# Substitutions in a minibinder against a bacterial glyoxalase-family enzyme

The target was a bacterial enzyme of the catechol 2,3-dioxygenase-like lactoylglutathione lyase family. Its site was a stretch of β-strands bearing hydrophobic side chains, bordered by loops with aromatic, polar and charged residues.

Target sequence: MIDHTGIGVSDVAASGQFYDAALEPLGLRRVLSLGDGADAIGYGMTYPVFWIDRFHPHGVSQHVAFVASGPDRVDAFHAAALASGGRNNGDAGLRQGPPGYPPGYYAAFVLDPDGNNIEAVFRSGSAA

Starting sequence of the 90-residue minibinder: SSGNYTPEEAMRIIRELGRRMREVLKSGELSLEEKKERLRRLLEELVEVVQNNPSPEVKREANYQLLYVGRLVGNPEIWEVLKEHVERLN

Co-folded model of the target and the binder:
Amino acid sequence: MIDHTGIGVSDVAASGQFYDAALEPLGLRRVLSLGDGADAIGYGMTYPVFWIDRFHPHGVSQHVAFVASGPDRVDAFHAAALASGGRNNGDAGLRQGPPGYPPGYYAAFVLDPDGNNIEAVFRSGSAA
Amino acid sequence: SSGNYTPEEAMRIIRELGRRMREVLKSGELSLEEKKERLRRLLEELVEVVQNNPSPEVKREANYQLLYVGRLVGNPEIWEVLKEHVERLN
Repeated sequence: MIDHTGIGVSDVAASGQFYDAALEPLGLRRVLSLGDGADAIGYGMTYPVFWIDRFHPHGVSQHVAFVASGPDRVDAFHAAALASGGRNNGDAGLRQGPPGYPPGYYAAFVLDPDGNNIEAVFRSGSAA
Repeated sequence: SSGNYTPEEAMRIIRELGRRMREVLKSGELSLEEKKERLRRLLEELVEVVQNNPSPEVKREANYQLLYVGRLVGNPEIWEVLKEHVERLN
């Protein structure tokens, strides 16, 4: 299980506006900012579990999937991310079952400002 | 008095402080309270160096080191020590 991770972004302040909006429905907020939010931002509930920073390479098409607590949180993530400058990469909804996705896989995908593929997923274990 | 550093000297000190903080965090021998106390002292030195040398490059180096230190912290009590000092730099 991953405890924490991070990605590089070209403009931390701009990406911070995107991630503030996109991650809020998932219960994640800024818990630390370096350089007053210009160098790095850590998102989490109490400590940072997801970092963005200007020090690591950007524009390398990274993929991160966040756990959502339900389909309504996946929908909210998708809407908020699109409203904040993200580009659609997969509408919120049930994904097709095997061999692709297991039953009950409810997800949405958005490209962040650097083209990273950001996903929110709820796994029910049953088809909705 | 003459204790102010050039930006290059300050950055070298900041890199060394970062290395020492990572060594403290990785230690298998230090107790949690020893890690917190040593980390606090190293962070106070870092804050002092940055505050006495507030150029953009010195601040950037400090934040680079703090990012790598922060990514090693998995304990909430140590996290609180890091957070309170980082906030003094913002």

Nothing was measured here: the structures and their effects on binding were all computational predictions.

The binder's third helix lay across target Leu34, Trp51 and Phe55, while its fourth met target Leu32, Tyr47 and Pro48. Each mutant was made from, and compared with, the best design so far, called the reference.

## R71K

Binder Arg71, in the third helix, rested on target Trp51, hydrogen-bonded to His56 and made a backbone hydrogen bond with His4. The model suggested that R71K did not affect recognition of the target, and arginine stayed. Lysine kept the backbone bond and the Trp51 contact, trading the His56 bond for packing against His4. That bond was apparently replaceable.

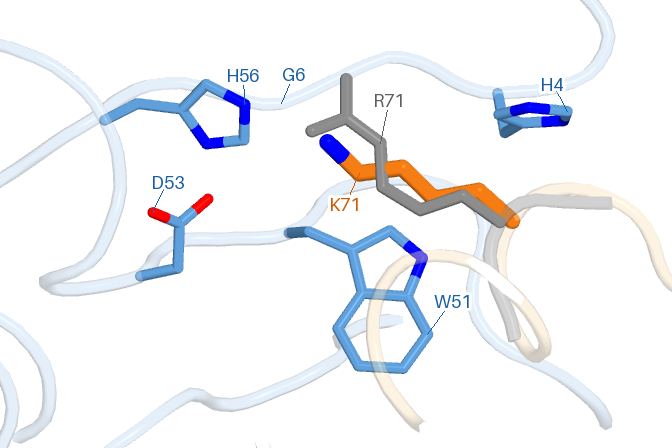
R71K near target His4, Trp51 and His56, with the old side chain in gray, the new one in orange and target residues in blue. In every panel, a dashed line is a polar contact in that particular model; the text follows the consensus of the predictions, so the two can differ.

## L66F and N90D

Binder Leu66 touched target Leu34, and the binder's terminal Asn90 hydrogen-bonded to the target backbone at Ser33, Gly35 and Asp36. With L66F and N90D in place, the binder was predicted to underperform the reference, and neither was kept. The mutant could not be placed reliably on the target. Phenylalanine may have been too bulky, or aspartate may have missed the amide's hydrogen-bond donor, but the two effects could not be separated.

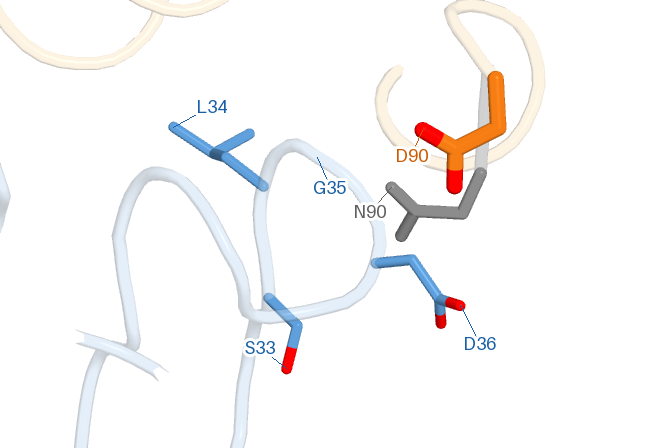
N90D beside the target segment from Ser33 to Asp36.

## L67M

Binder Leu67 sat against target Trp51, Asp53 and Phe55. The computed outcome of L67M was no real change in binding, so leucine remained. Methionine held the same partners and also reached target His56, suggesting that a flexible hydrophobic chain could fill this space about as well.

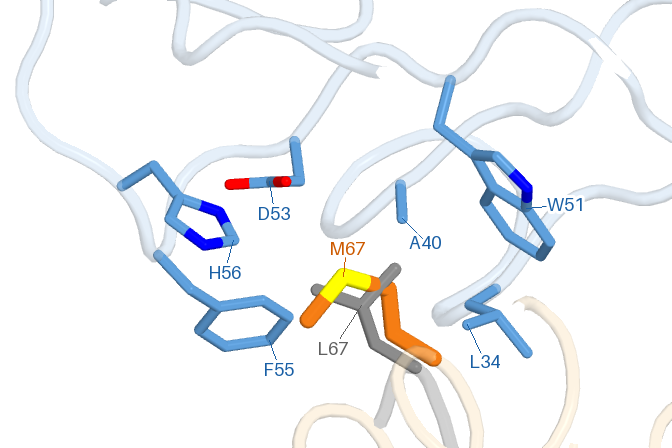
L67M among target Trp51, Asp53, Phe55 and His56.

## R71Y and P76E

Binder Arg71 contacted target His4, Trp51 and His56, whereas Pro76, in the binder's fourth helix, had no consistent partner. The predicted effect of R71Y and P76E on binding, judged against the reference, was a large improvement. This mutant became the reference.

Tyr71 kept the backbone bond and lay against target His4 and Trp51, while Glu76 only grazed target Thr46 and Tyr47. Nearby, binder Val73 gained contact with target Tyr47, binder Leu82 reached Leu32, and binder Trp79 exchanged Leu32 for Thr46. An aromatic ring plausibly suited the histidine and tryptophan, but replacing proline may also have reseated the fourth helix, so the credit belonged to the pair.

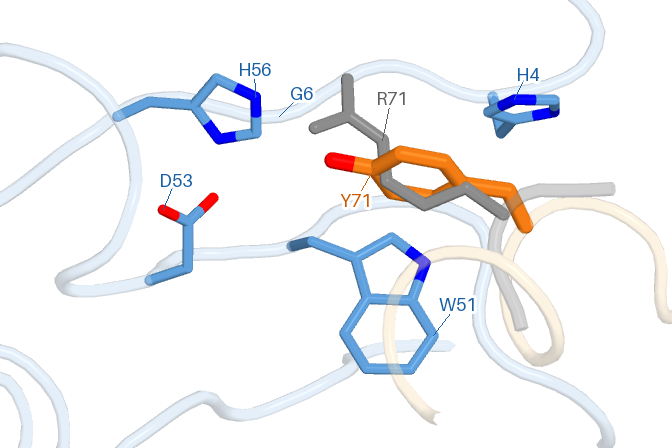
R71Y with target His4, Trp51 and His56.

## L66W

Binder Leu66, the third-helix neighbor of target Leu34, was changed to tryptophan. The modelled outcome for binding was a steep decline, and L66W was dropped. No trustworthy bound arrangement emerged. As with the earlier mutant carrying phenylalanine here, the likely trouble was a ring too large for the space.

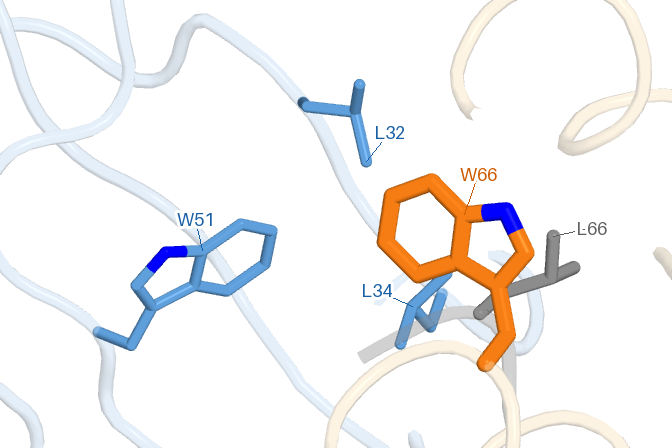
L66W near target Leu32, Leu34 and Trp51.

## W79M

Trp79, on the binder's fourth helix, covered target Val31, Thr46, Tyr47 and Pro48. The model suggested that W79M left recognition essentially unchanged, and the reference stood. Methionine touched target Val31, Leu32 and Pro48, while binder Val73 left Tyr47 and binder Asn90 lost its bond to Ser33. This patch apparently did not require an indole.

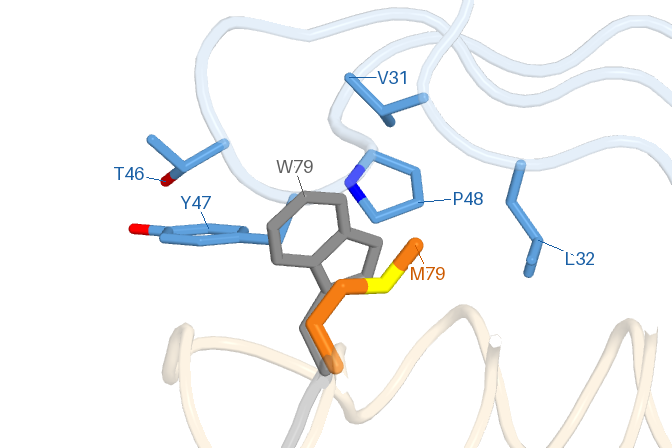
W79M with target Val31, Leu32, Tyr47 and Pro48.

## Y64K and Y71M

Binder Tyr64 leaned on target Phe55, and binder Tyr71 on His4 and Trp51. With Y64K and Y71M in place, the binder fell short of the reference in the prediction, so both tyrosines stayed. Lys64 still touched Phe55, and Met71 kept the backbone bond and Trp51 but packed against His56 in place of His4. Binder Tyr68 lost its hydrogen bond to target His56, and contacts around target Thr46 and Tyr47 shifted. Losing either flat aromatic face could have been responsible.

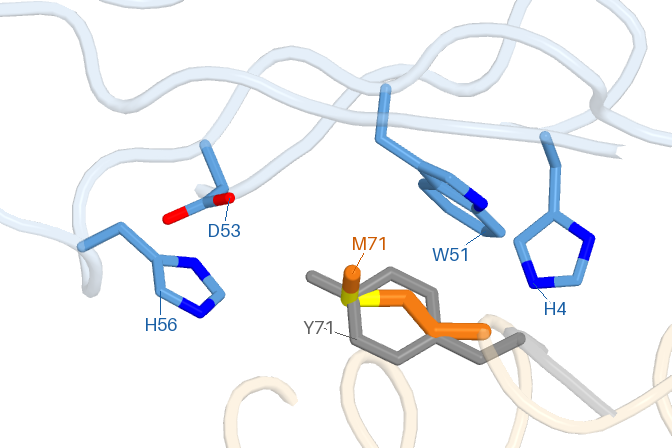
Y71M beside target His4, Trp51 and His56.

## W79F

Binder Trp79 spanned target Val31 and the loop from Thr46 to Pro48. The predicted outcome of W79F was a gain in binding, and it was carried forward. Phenylalanine retained all those partners and added target Leu32. The smaller ring probably settled more neatly between strand and loop.

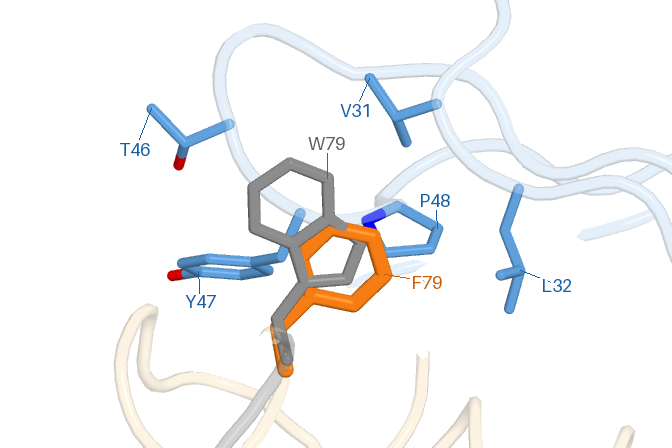
W79F among target Val31, Leu32, Thr46, Tyr47 and Pro48.

## F79L

Binder Phe79 now bridged target Val31 and Leu32 to that loop. The computed effect of F79L on binding was neutral, and phenylalanine was retained. Leucine touched only Val31 and Leu32, and binder Gly74, Lys83 and Asn90 also gave up interactions. The contacts did not explain why these losses cost so little.

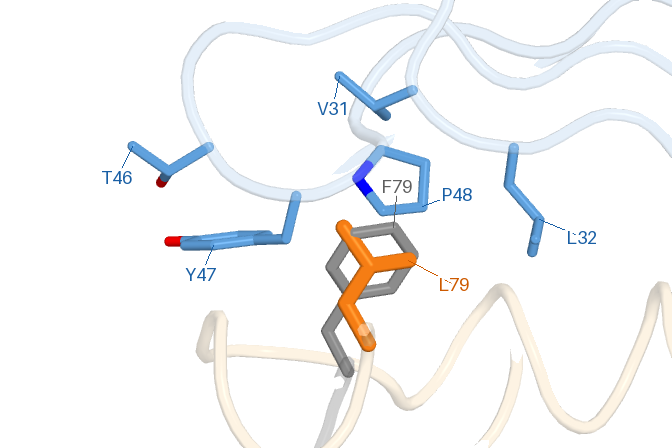
F79L near target Val31, Leu32 and Tyr47.

## G74K

Gly74, in the loop between the binder's two interface helices, made a backbone hydrogen bond with target Tyr47. It was changed to lysine, and the expected outcome for binding was an improvement. G74K joined the reference. In place of the backbone bond, Lys74 lay against target Tyr47 and Asp3 and formed a salt bridge with the latter. The gain probably came from pairing with a carboxylate that glycine could not reach.

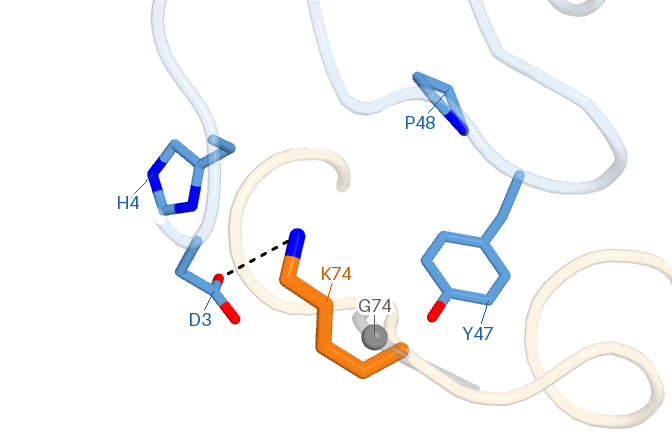
G74K with target Asp3, His4 and Tyr47.

## V86L

Binder Val86, late in the fourth helix, nestled against target Leu32 and Leu34. The model suggested that V86L severely hindered recognition, so valine stayed. Leucine met the same residues, but binder Asn90 lost its bonds to the target backbone at Ser33 and Gly35. The longer side chain may have wedged the helix end away from the strand.

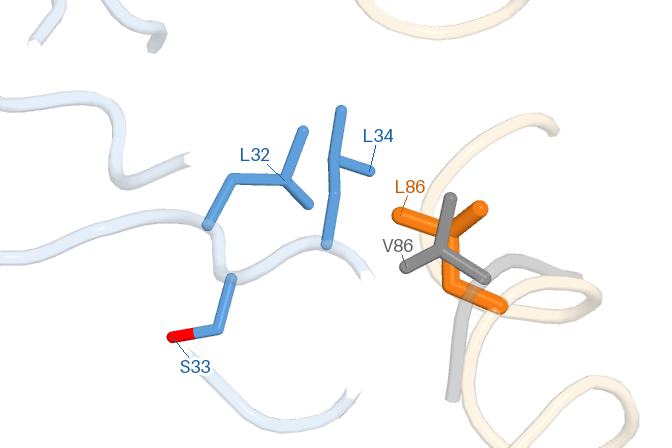
V86L against target Leu32, Ser33 and Leu34.

## V73Y

Val73, in the binder's loop, only brushed target Tyr47. With V73Y in place, the binder was predicted to perform far below the reference, and the substitution was discarded. Tyrosine likewise made only glancing contact. Binder Leu82 gained target Leu32, and binder Asn90 lost its Gly35 bond. These small shifts hardly explained the loss, though the bulky ring may have disturbed the binder's own loop.

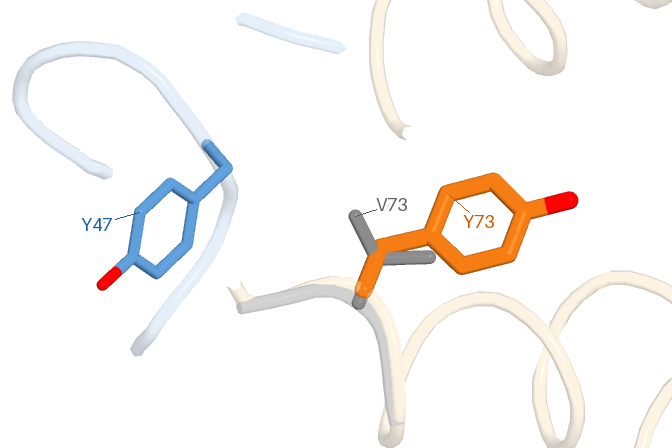
V73Y next to target Tyr47.

## Y64R and L67F

Binder Tyr64 and Leu67 shared target Phe55, with Leu67 also touching Trp51 and Asp53. The modelled outcome of Y64R and L67F was a loss of binding, and neither was adopted. Both residues kept their partners, and Phe67 reached target His56. Binder Tyr68, however, lost its packing and hydrogen bond with that histidine, while binder Tyr71 gained a bond to the backbone of target Gly6. Phenylalanine may have displaced Tyr68, although this was also another pair that replaced Tyr64 with a positive charge.

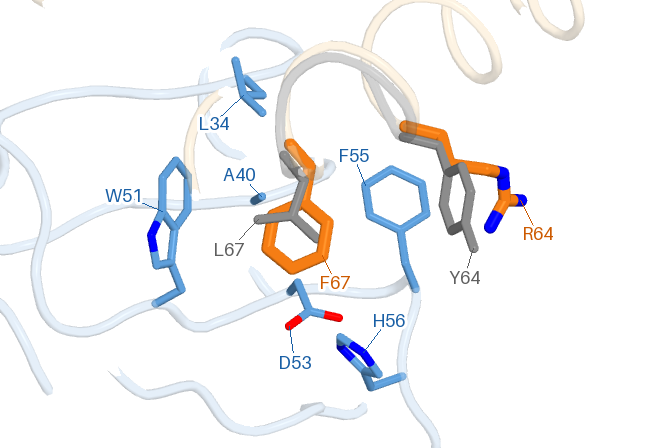
L67F and Y64R near target Trp51, Phe55 and His56.

## R60W

Arg60, in the binder's third helix, lay against target Arg54, bringing like charges together. The predicted effect of R60W on binding was neutral, and the reference was unchanged. Tryptophan touched target Phe55 instead, and binder Asn90 lost its Gly35 bond. Perhaps the repulsion had been mild, as it often is where water screens the charges.

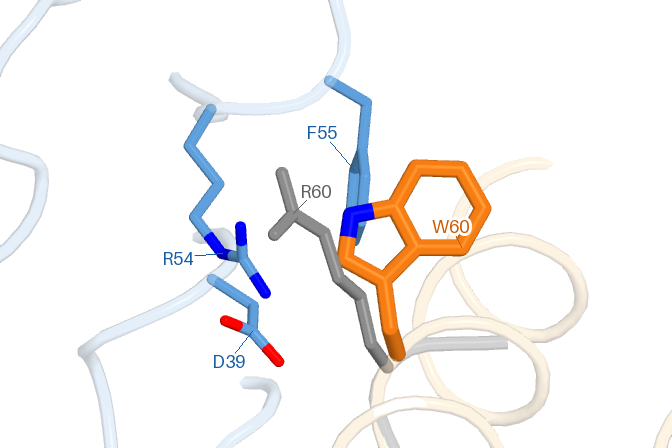
R60W with target Asp39, Arg54 and Phe55.

## F79A

Binder Phe79, in contact with target Val31, Leu32 and Thr46 to Pro48, was changed to alanine. The computed outcome for binding was no real change, and F79A was not kept. Alanine touched only target Tyr47. Binder Val86 left Leu32, and binder Asn90 lost its Ser33 and Gly35 bonds. Binder Val73 and Leu82 picked up target Pro48 and Leu32, respectively, which may have compensated. The same Asn90 bonds had vanished with V86L, so their loss alone was unlikely to explain that earlier decline.

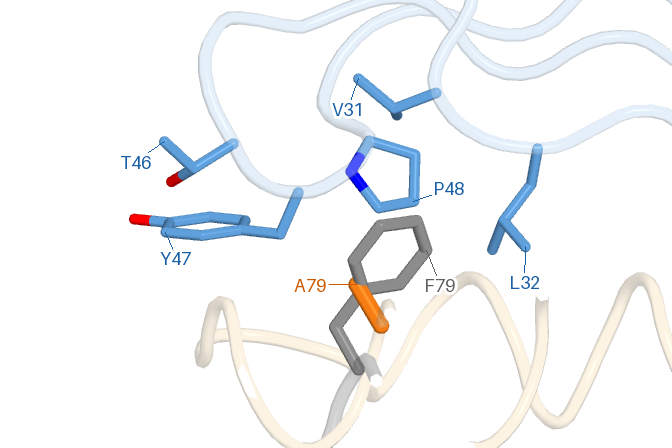
F79A beside target Leu32, Tyr47 and Pro48.

## L67H

Binder Leu67 occupied the patch formed by target Trp51, Asp53 and Phe55. The model suggested that L67H hindered recognition, and leucine remained. Histidine kept those neighbors and added target Leu34 and Ala40, while binder Tyr68 stopped packing against His56. Burying a polar ring in largely hydrophobic surroundings probably cost more than the added contact returned.

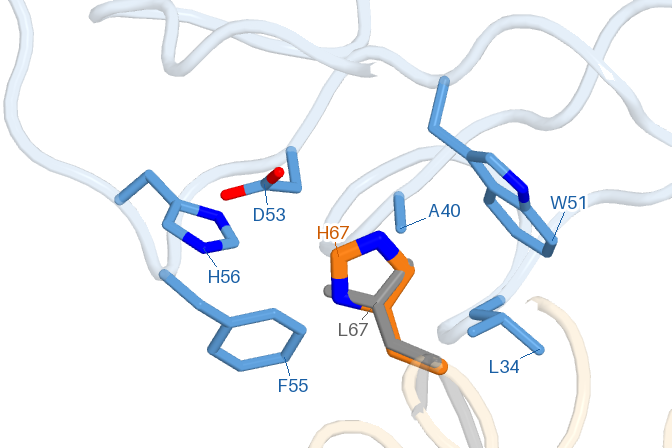
L67H among target Leu34, Ala40, Trp51, Asp53 and Phe55.

## F79Y

Binder Phe79 lay between the target's Val31–Leu32 strand and Thr46–Pro48 loop. With F79Y in place, the binder matched the reference in the prediction and did not replace it. Tyrosine hydrogen-bonded to the backbone of target Val31 but gave up Leu32, which binder Leu82 now touched. The new bond may only have repaid the cost of taking the hydroxyl out of water.

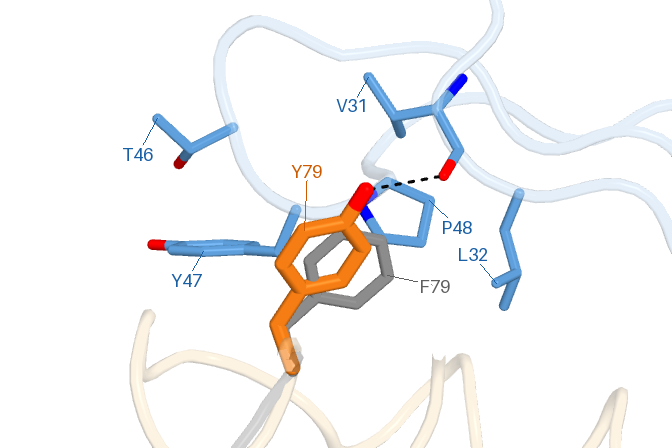
F79Y with target Val31, Thr46, Tyr47 and Pro48.

## The design with R71Y, G74K, P76E and W79F

The best design of the series carried these four substitutions. It was predicted to bind far better than the start, with a confidently modelled interface.

Final sequence: SSGNYTPEEAMRIIRELGRRMREVLKSGELSLEEKKERLRRLLEELVEVVQNNPSPEVKREANYQLLYVGYLVKNEEIFEVLKEHVERLN

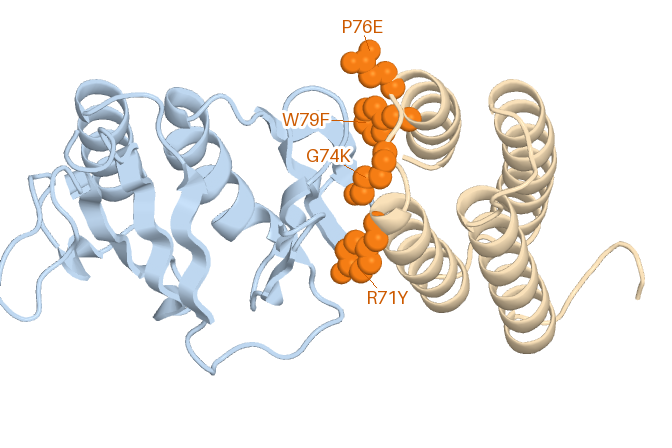
The final complex, with the target in pale blue, the binder in pale orange and the side chains that differ from the start as orange spheres.

The predictions favored modestly sized aliphatic residues at the center of the binder's interface: Leu66 against target Leu34, leucine or methionine at 67 against Trp51 and Phe55, and Val86 against Leu32 and Leu34. Around these, they favored binder Lys74 opposite target Asp3, and binder Tyr71 against His4 and Trp51, a gain seen together with Glu76. Phenylalanine led at binder position 79, although leucine, tyrosine and even alanine did about as well. The favored interface also retained binder Tyr64 on target Phe55, and hydrogen bonds from binder Asn63, Tyr68 and Asn90 to target Asp39, His56 and the backbone around Gly35, respectively.

The predictions argued most strongly against added bulk at binder positions 66, 73 and 86, and also disfavored histidine at 67. Phenylalanine at 67, a positive charge at 64, methionine at 71 and aspartate at 90 remained suspect, since each appeared only in double mutants predicted to bind less well.